# Designing an antibody against a Paenibacillus NTF2 family protein

A glutamate, flanked in sequence by methionine and valine, brings a negative charge to one strand of the site explored here. The target is a nuclear transport factor 2 family protein from Paenibacillus, and the binder is an antibody Fv.

Target sequence: MDNMQKEALIRQYIDAYNNFDIEGMLSVLHPNIVFRNYSNNVMEVETTGIEQFRQLARQGAKLFAQRCQTVEEIQAADSGMKATIEFEGVLADGMPNGLKAGSRINLKGLSLFEFKDGRISLIEDYS

Starting design: VH: QVQLVQSGAEVKKPGASVKVSCKASGYTDTFVTINWMRQAPGQGLEWMGWILTLFETEKYADKFQGRVTFTLDTSISTAYMELSRLRSDDTAVYYCARRFLFFSPLDYWGQGTLVTVSS VL: DVVMTQSPLSLPVTLGQPASISCRSSQSNSESFGNNHVHWYLQKPGQSPQLLIYKNSFRDSGVPDRFSGSGSGTDFTLKISRVEAEDVGVYYCMQNNQNPITFGQGTKLEIK

In silico complex, binder last:
Amino acid sequence: MDNMQKEALIRQYIDAYNNFDIEGMLSVLHPNIVFRNYSNNVMEVETTGIEQFRQLARQGAKLFAQRCQTVEEIQAADSGMKATIEFEGVLADGMPNGLKAGSRINLKGLSLFEFKDGRISLIEDYS
Amino acid sequence: QVQLVQSGAEVKKPGASVKVSCKASGYTDTFVTINWMRQAPGQGLEWMGWILTLFETEKYADKFQGRVTFTLDTSISTAYMELSRLRSDDTAVYYCARRFLFFSPLDYWGQGTLVTVSS
Amino acid sequence: DVVMTQSPLSLPVTLGQPASISCRSSQSNSESFGNNHVHWYLQKPGQSPQLLIYKNSFRDSGVPDRFSGSGSGTDFTLKISRVEAEDVGVYYCMQNNQNPITFGQGTKLEIK
């Protein structure tokens, strides 16, 4: 796959995410997809395979009434692609630390993507 | 609103084990970690580790690796901390606290469980 | 491990006067992607710790606006603009930018 094809998969994945389209997200993933979430330089979540990823994606979608990942930059990396992401979300229900339904959350982060057999095989989110 | 209610005080002999419970109302199957801390008499707070409620994935502080085990019973929304091979310097108040991913703080704390280890 | 060093460790304050507590990190709590992972807790006598300030400067729900947090890099400050009797206890800063999570040694605030 060339870098234009890799970028197209990333943008398709993010578009599905923004539309709450879980099956759309899964459609660009390798069956053996590994997802990792790093917060505070610590891996807090890891999934392996489509079914664990589906479960995580469903739970994540339920947190927000609105969500949007905006890609600020995508560039090649040694093992794949990396994307600088700006996240905006509106909470669906009450949340920790006193946040309420309708509260807006803004975060910046970095996502690393690897590819195998024409599909995304690794997603690592850093925030 | 989230409440964390811990089991009662315990007195143990050196070499025994203790299991402290932490019952949570609310988020036990999403992006929450239950963290465990302890506070020895007259001392500050020491983090022992966490368990992620969604997949029961654990992280232990190096000091406690091999002696502490975190478990979860999602059917009753209860987390457990078991500390084995107790020593007198394990005498402390043990706290559970919740952390929601992406927000960093330990936002809700249990009331604490005094564990006294004496011969 | 990241060491969080508080100053002062004992803070007698006249009722109604301001108070300030300093917390210094042994490593930068770098604002990875603009996020700050330093938090402040109050442990009142006989109670568990309670969250006051999260991510350096955000007050938890129900915390009076006389409490404020500020700082960056390695240096962080909690301020109380006007101390009240209910503010007595031990204040802790905490970082969770890296494991292990570490707390400052505590600052005991007393009314003199």

All structures and binding effects are model predictions, so experiments might disagree. H: and L: mark the binder's heavy and light chains, each numbered sequentially, and unprefixed residues belong to the target. Each mutant is made from and compared with the template, the best design so far.

## 1. H:D29S/L:N97S

Problem: Does H:D29S/L:N97S make predicted binding better or worse than at the start?

Solution: Better, and the mutant becomes the template. H:S29 only grazes L63, while L:S97 brushes N40 and N41. The starting design cannot be placed reliably on the target, so there are no earlier contacts to compare, and these faint ones do not explain the gain.

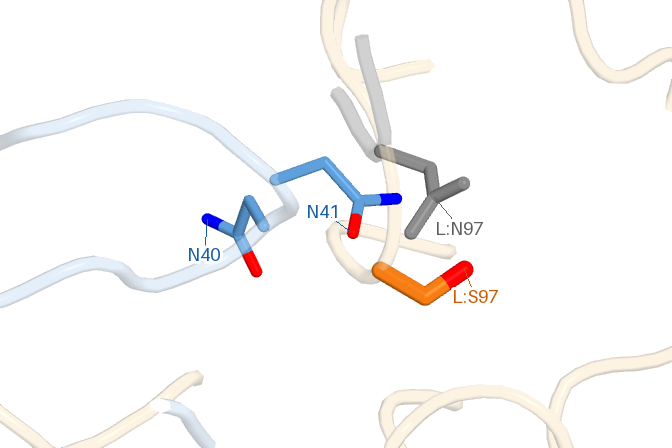
L:N97S beside N40 and N41, with the old side chain gray, the new one orange and target residues blue. Here and below, any dashes link polar atoms that lie close in one sampled model; the description keeps to bonds found in a majority of the models.

## 2. H:P105Q

Problem: Is H:P105Q likely to gain or lose affinity?

Solution: Likely to gain a great deal, and it is kept. The proline in CDR-H3 has no lasting contact, the glutamine scarcely reaches L99, and H:Y27 leaves M95. Contacts do not account for so large a gain; removing proline may let the loop settle differently.

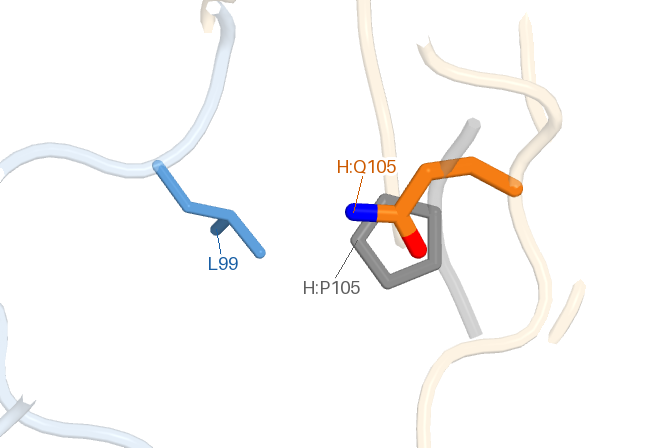
H:P105Q shown with target residue L99.

## 3. H:W50R

Problem: Is H:W50R predicted to be a stronger or weaker binder than the template?

Solution: Much weaker, so the template stays. Tryptophan in CDR-H2 lies against the strand glutamate, E44. Arginine forms a salt bridge there instead, and H:L52 gains contact with V45. H:R99 already pairs with E44, so a second positive charge may be poor compensation for the broad ring.

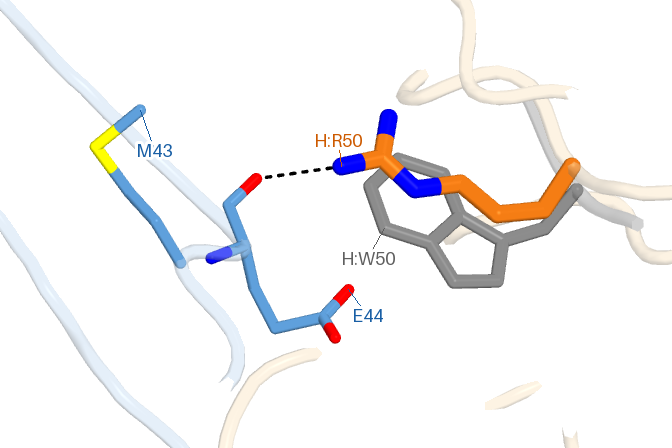
H:W50R shown with M43 and E44.

## 4. H:R99K

Problem: Does H:R99K leave modelled binding better or worse?

Solution: Better, and lysine is carried forward. This CDR-H3 position keeps its salt bridge to E44, while H:T33 now meets E44, H:L52 meets V45 and H:F55 meets Q52. The slimmer charged group may let neighboring loops sit closer.

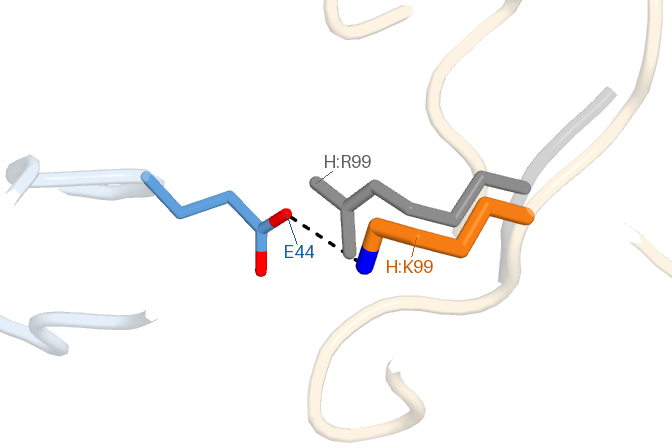
H:R99K shown with E44.

## 5. H:T28S/H:F100I/L:D60V

Problem: Should H:T28S/H:F100I/L:D60V be expected to gain or lose affinity?

Solution: A gain is expected, and all three join the template. In CDR-H3, H:F100 rests against L63, N97 and L99; isoleucine keeps L63 and reaches L91, plausibly a good aliphatic match. H:S28 brushes Q59 and K62 where threonine had no stable contact, and L:V60, like the aspartate, has no steady partner. H:T30 gains a hydrogen bond to Q59, while H:Y27, H:T33 and H:F55 release P96, E44 and Q52, respectively. No single substitution can take the credit.

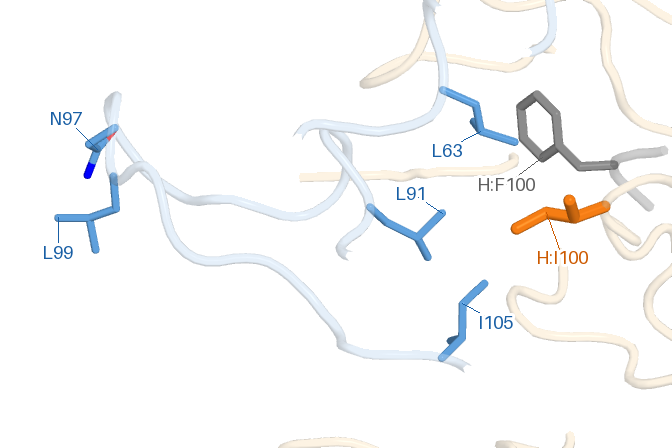
H:F100I shown with L63, L91, N97, L99 and I105.

## 6. H:L54F/L:S32E/L:S61R

Problem: Is H:L54F/L:S32E/L:S61R computed to bind more strongly or more weakly?

Solution: More weakly, and it is set aside. H:F54 in CDR-H2 adds Q55 to leucine's contact with helix residue L56, but neighboring H:F55 loses V45. L:E32 gives up serine's hydrogen bond to the S127 backbone. L:R61 bonds to the A101 backbone where serine only grazed S103. The losses may outweigh these additions and new packing at F64 and L99.

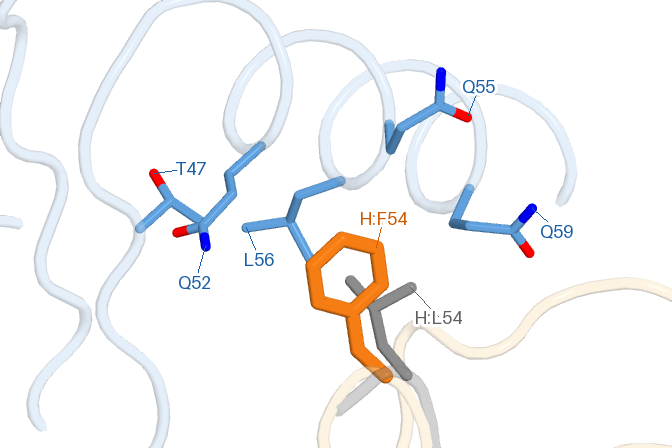
H:L54F shown with T47, Q52, Q55, L56 and Q59.

## 7. H:F102Q/H:F103R/L:Q98E

Problem: Is predicted binding better or worse with H:F102Q/H:F103R/L:Q98E?

Solution: Far worse, and the template stands. In its CDR-H3, H:F102 contacts F35 and N37 and bonds through its backbone to S127, while H:F103 nestles against F87, I105, N106 and L107. L:Q98 merely skims N40. The mutant has no reliable docked arrangement. Polar side chains probably suit this largely hydrophobic surface poorly, though the substitutions are not tested separately.

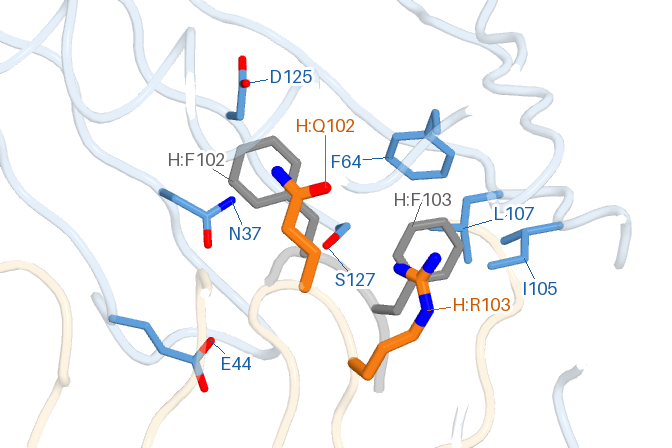
H:F102Q/H:F103R shown with target residues including N37, F64, I105, L107 and S127.

## 8. H:F31Q/H:F102L/L:N35E

Problem: Is affinity likely to rise or fall with H:F31Q/H:F102L/L:N35E?

Solution: Likely to fall, so none is kept. H:F31 in CDR-H1 covers L56, Q59, G60 and L63 along the helix; glutamine bonds to the L56 backbone but loses L63. H:L102 retains N37 and the S127 bond but lacks the ring's reach to F35. L:E35 preserves asparagine's contacts with K108, while L:N96 loses its bond to N40. Reduced hydrophobic packing may contribute.

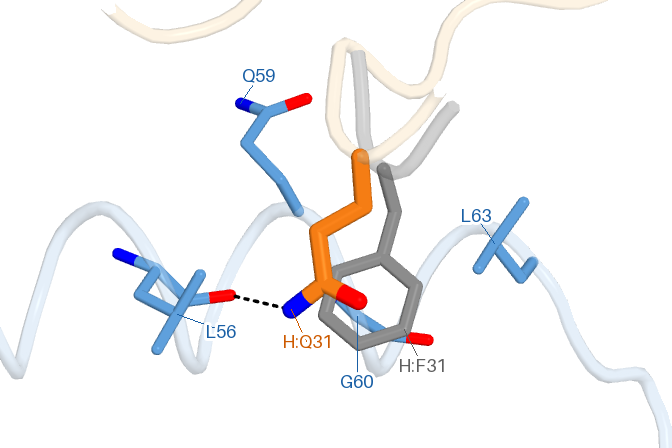
H:F31Q shown with L56, Q59, G60 and L63.

## 9. H:F31A/L:E31N/L:H37F

Problem: Is H:F31A/L:E31N/L:H37F a stronger or weaker binder in the predictions?

Solution: Stronger, making it the template. H:A31 gives up L56 and G60 but keeps Q59 and L63. Nearby, H:S28 gains a backbone bond with G94 and H:S29 bonds to Q59, while H:F55 regains Q52.

In CDR-L1, L:N31 hydrogen bonds to N40 and the S127 backbone, where glutamate had no steady partner. L:F37 lies against N40, replacing histidine's faint contacts with L107 and S127. Light-chain contacts with K108 and N106 disappear. The new bonds may outweigh those losses, and the H:F31 ring appears dispensable in this combination.

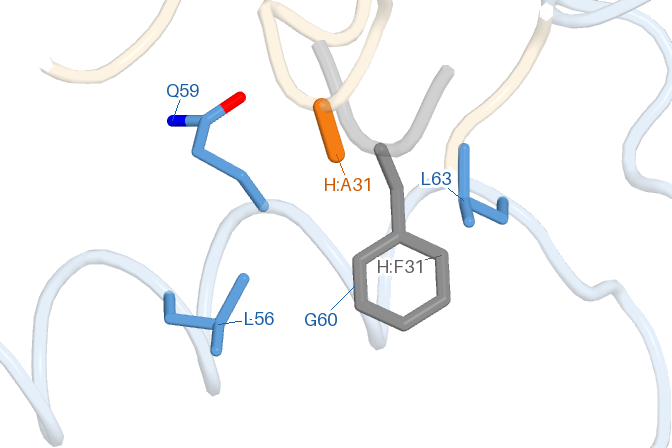
H:F31A shown with L56, Q59, G60 and L63.

## 10. H:R98Q/H:F102H

Problem: Does H:R98Q/H:F102H improve or worsen computed binding?

Solution: It worsens it greatly, leaving the template unchanged. H:Q98 touches P96 but lacks arginine's hydrogen bond to that backbone. H:H102 keeps N37 and adds a bond to it, yet loses phenylalanine's contact with L63. CDR-H1 also sheds contacts with G94, M95 and L63, suggesting that the disturbance spreads between loops.

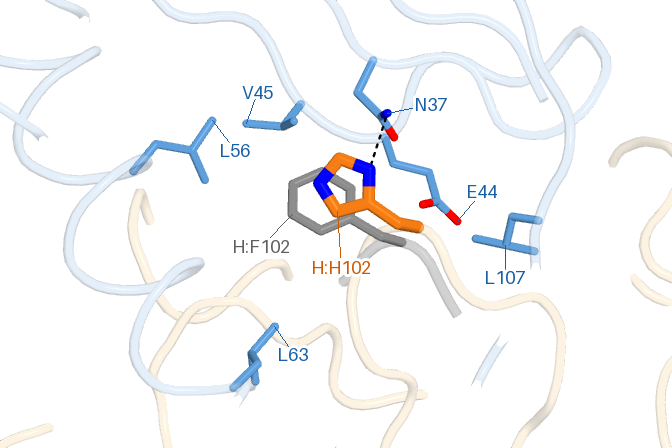
H:F102H shown with N37, E44, V45, L56, L63 and L107.

## 11. H:D107Q/L:N31Q/L:V60H

Problem: Is H:D107Q/L:N31Q/L:V60H likely to gain or lose affinity?

Solution: Likely to lose it, and the mutant is dropped. Packing of H:D107 against N97 and L:V60 against G98 gives way to glancing contacts with L91 and S103. L:Q31 loses asparagine's bonds to N40 and S127, perhaps because its amide sits farther out. The binder shifts, and new contacts, including a salt bridge from H:R98 to D93, apparently fail to offset losses along G94 to P96.

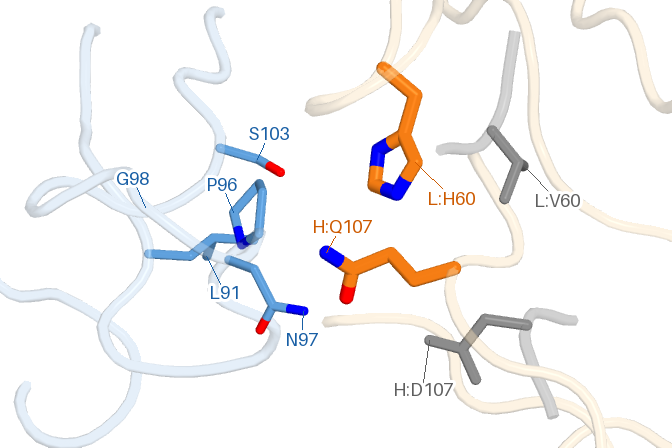
H:D107Q/L:V60H shown with L91, P96, N97, G98 and S103.

## 12. H:S28T/H:S29F/L:S97T

Problem: Is H:S28T/H:S29F/L:S97T modelled as stronger or weaker than the template?

Solution: Much weaker, so the serines stay. H:S28 bonds to the G94 backbone, and H:S29 bonds to Q59 while touching K62 and M95; neither replacement holds a contact. L:T97 loses serine's backbone bond to N40 and only skims that region. H:T30, H:A31 and H:F103 lose contacts too. The larger side chains may prevent a close approach.

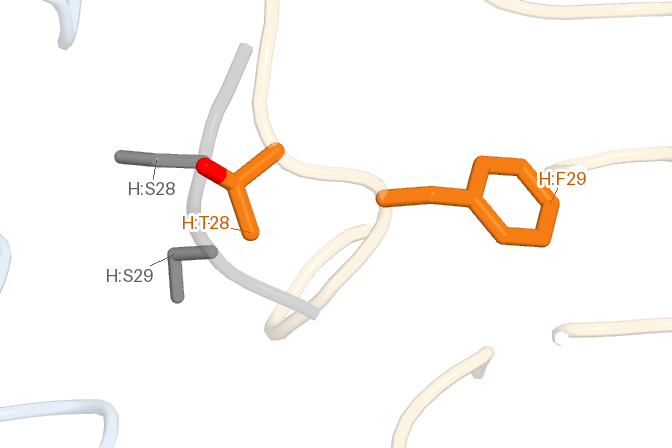
H:S28T/H:S29F with the old binder laid onto the new pose and no target residue near enough to draw.

## 13. H:Y108F

Problem: Does H:Y108F leave predicted binding better or worse?

Solution: Neither; it looks about equal, and the template keeps tyrosine. Both rings rest against N97, but phenylalanine loses the hydrogen bond to the G98 backbone. That bond seems to add little, perhaps because water can replace it.

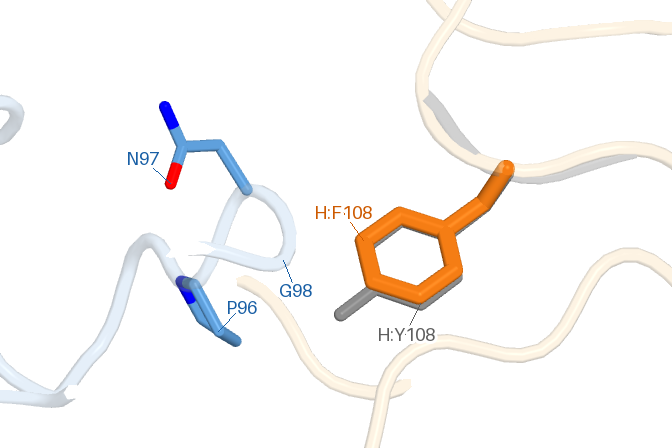
H:Y108F shown with P96, N97 and G98.

## 14. H:L54I/H:R98W/L:N31D

Problem: Is H:L54I/H:R98W/L:N31D expected to raise or lower affinity?

Solution: Expected to lower it, so it is not adopted. H:I54 keeps leucine's contacts with Q55, L56 and Q59. H:W98 loses the P96 bond, and L:D31 trades bonds to N40 and S127 for a brush with N41. H:S28 and H:S29 also lose bonds. These losses seem the likelier cause, despite new contacts with L63, S39 and F35.

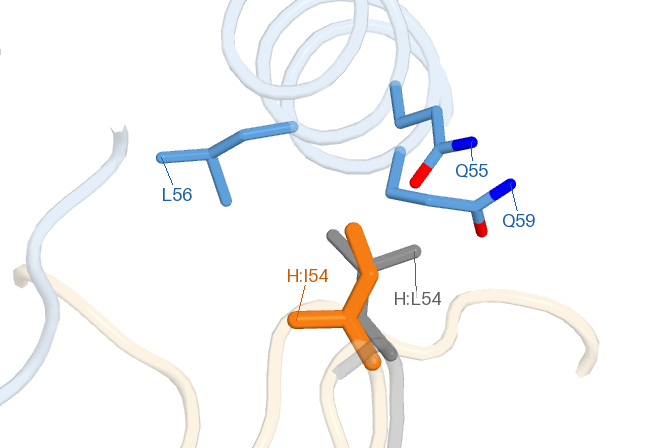
H:L54I shown with Q55, L56 and Q59.

## What does this target want from a binder?

The best design is mutant 9, predicted to bind far better than the start, with a confidently modelled interface. It carries H:T28S/H:D29S/H:F31A/H:R99K/H:F100I/H:P105Q and L:E31N/L:H37F/L:D60V/L:N97S.

Final design: VH: QVQLVQSGAEVKKPGASVKVSCKASGYSSTAVTINWMRQAPGQGLEWMGWILTLFETEKYADKFQGRVTFTLDTSISTAYMELSRLRSDDTAVYYCARKILFFSQLDYWGQGTLVTVSS VL: DVVMTQSPLSLPVTLGQPASISCRSSQSNSNSFGNNFVHWYLQKPGQSPQLLIYKNSFRVSGVPDRFSGSGSGTDFTLKISRVEAEDVGVYYCMQNSQNPITFGQGTKLEIK

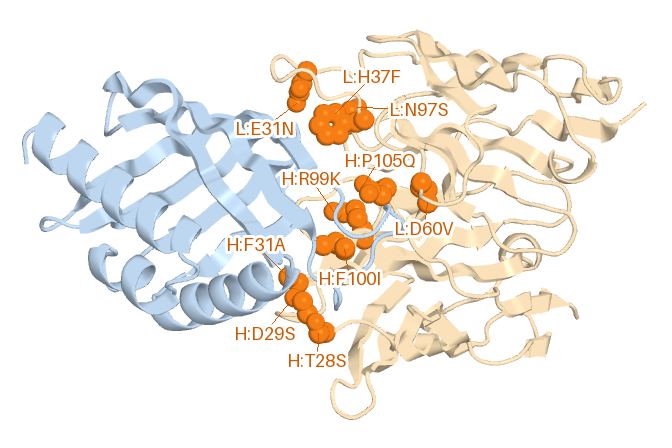
The final complex, with the target pale blue, the binder pale orange and side chains that differ from the start as orange spheres.

The predictions favor a hydrophobic CDR-H3, with H:I100, H:F102 and H:F103 covering L63, F64, L91, M95 and I105. At E44 they prefer lysine at H:99 for the salt bridge and tryptophan at H:50 for packing, while H:L54 and H:F55 lie along the helix. They also strongly prefer glutamine to proline at H:105, for reasons the contacts leave open.

Around this core, they favor compact polar residues: H:S28 and H:S29 toward G94 and Q59, and L:N31 and L:S97 toward N40. The longer H:R98 reaches the P96 backbone.

They disfavor arginine at H:50, polar replacements for the CDR-H3 phenylalanines, added bulk at those serines, and substitutions that break the H:R98 or L:N31 bonds. Apart from the choices at H:50, H:99 and H:105, these preferences rest on contacts and combined substitutions, so they are less certain position by position.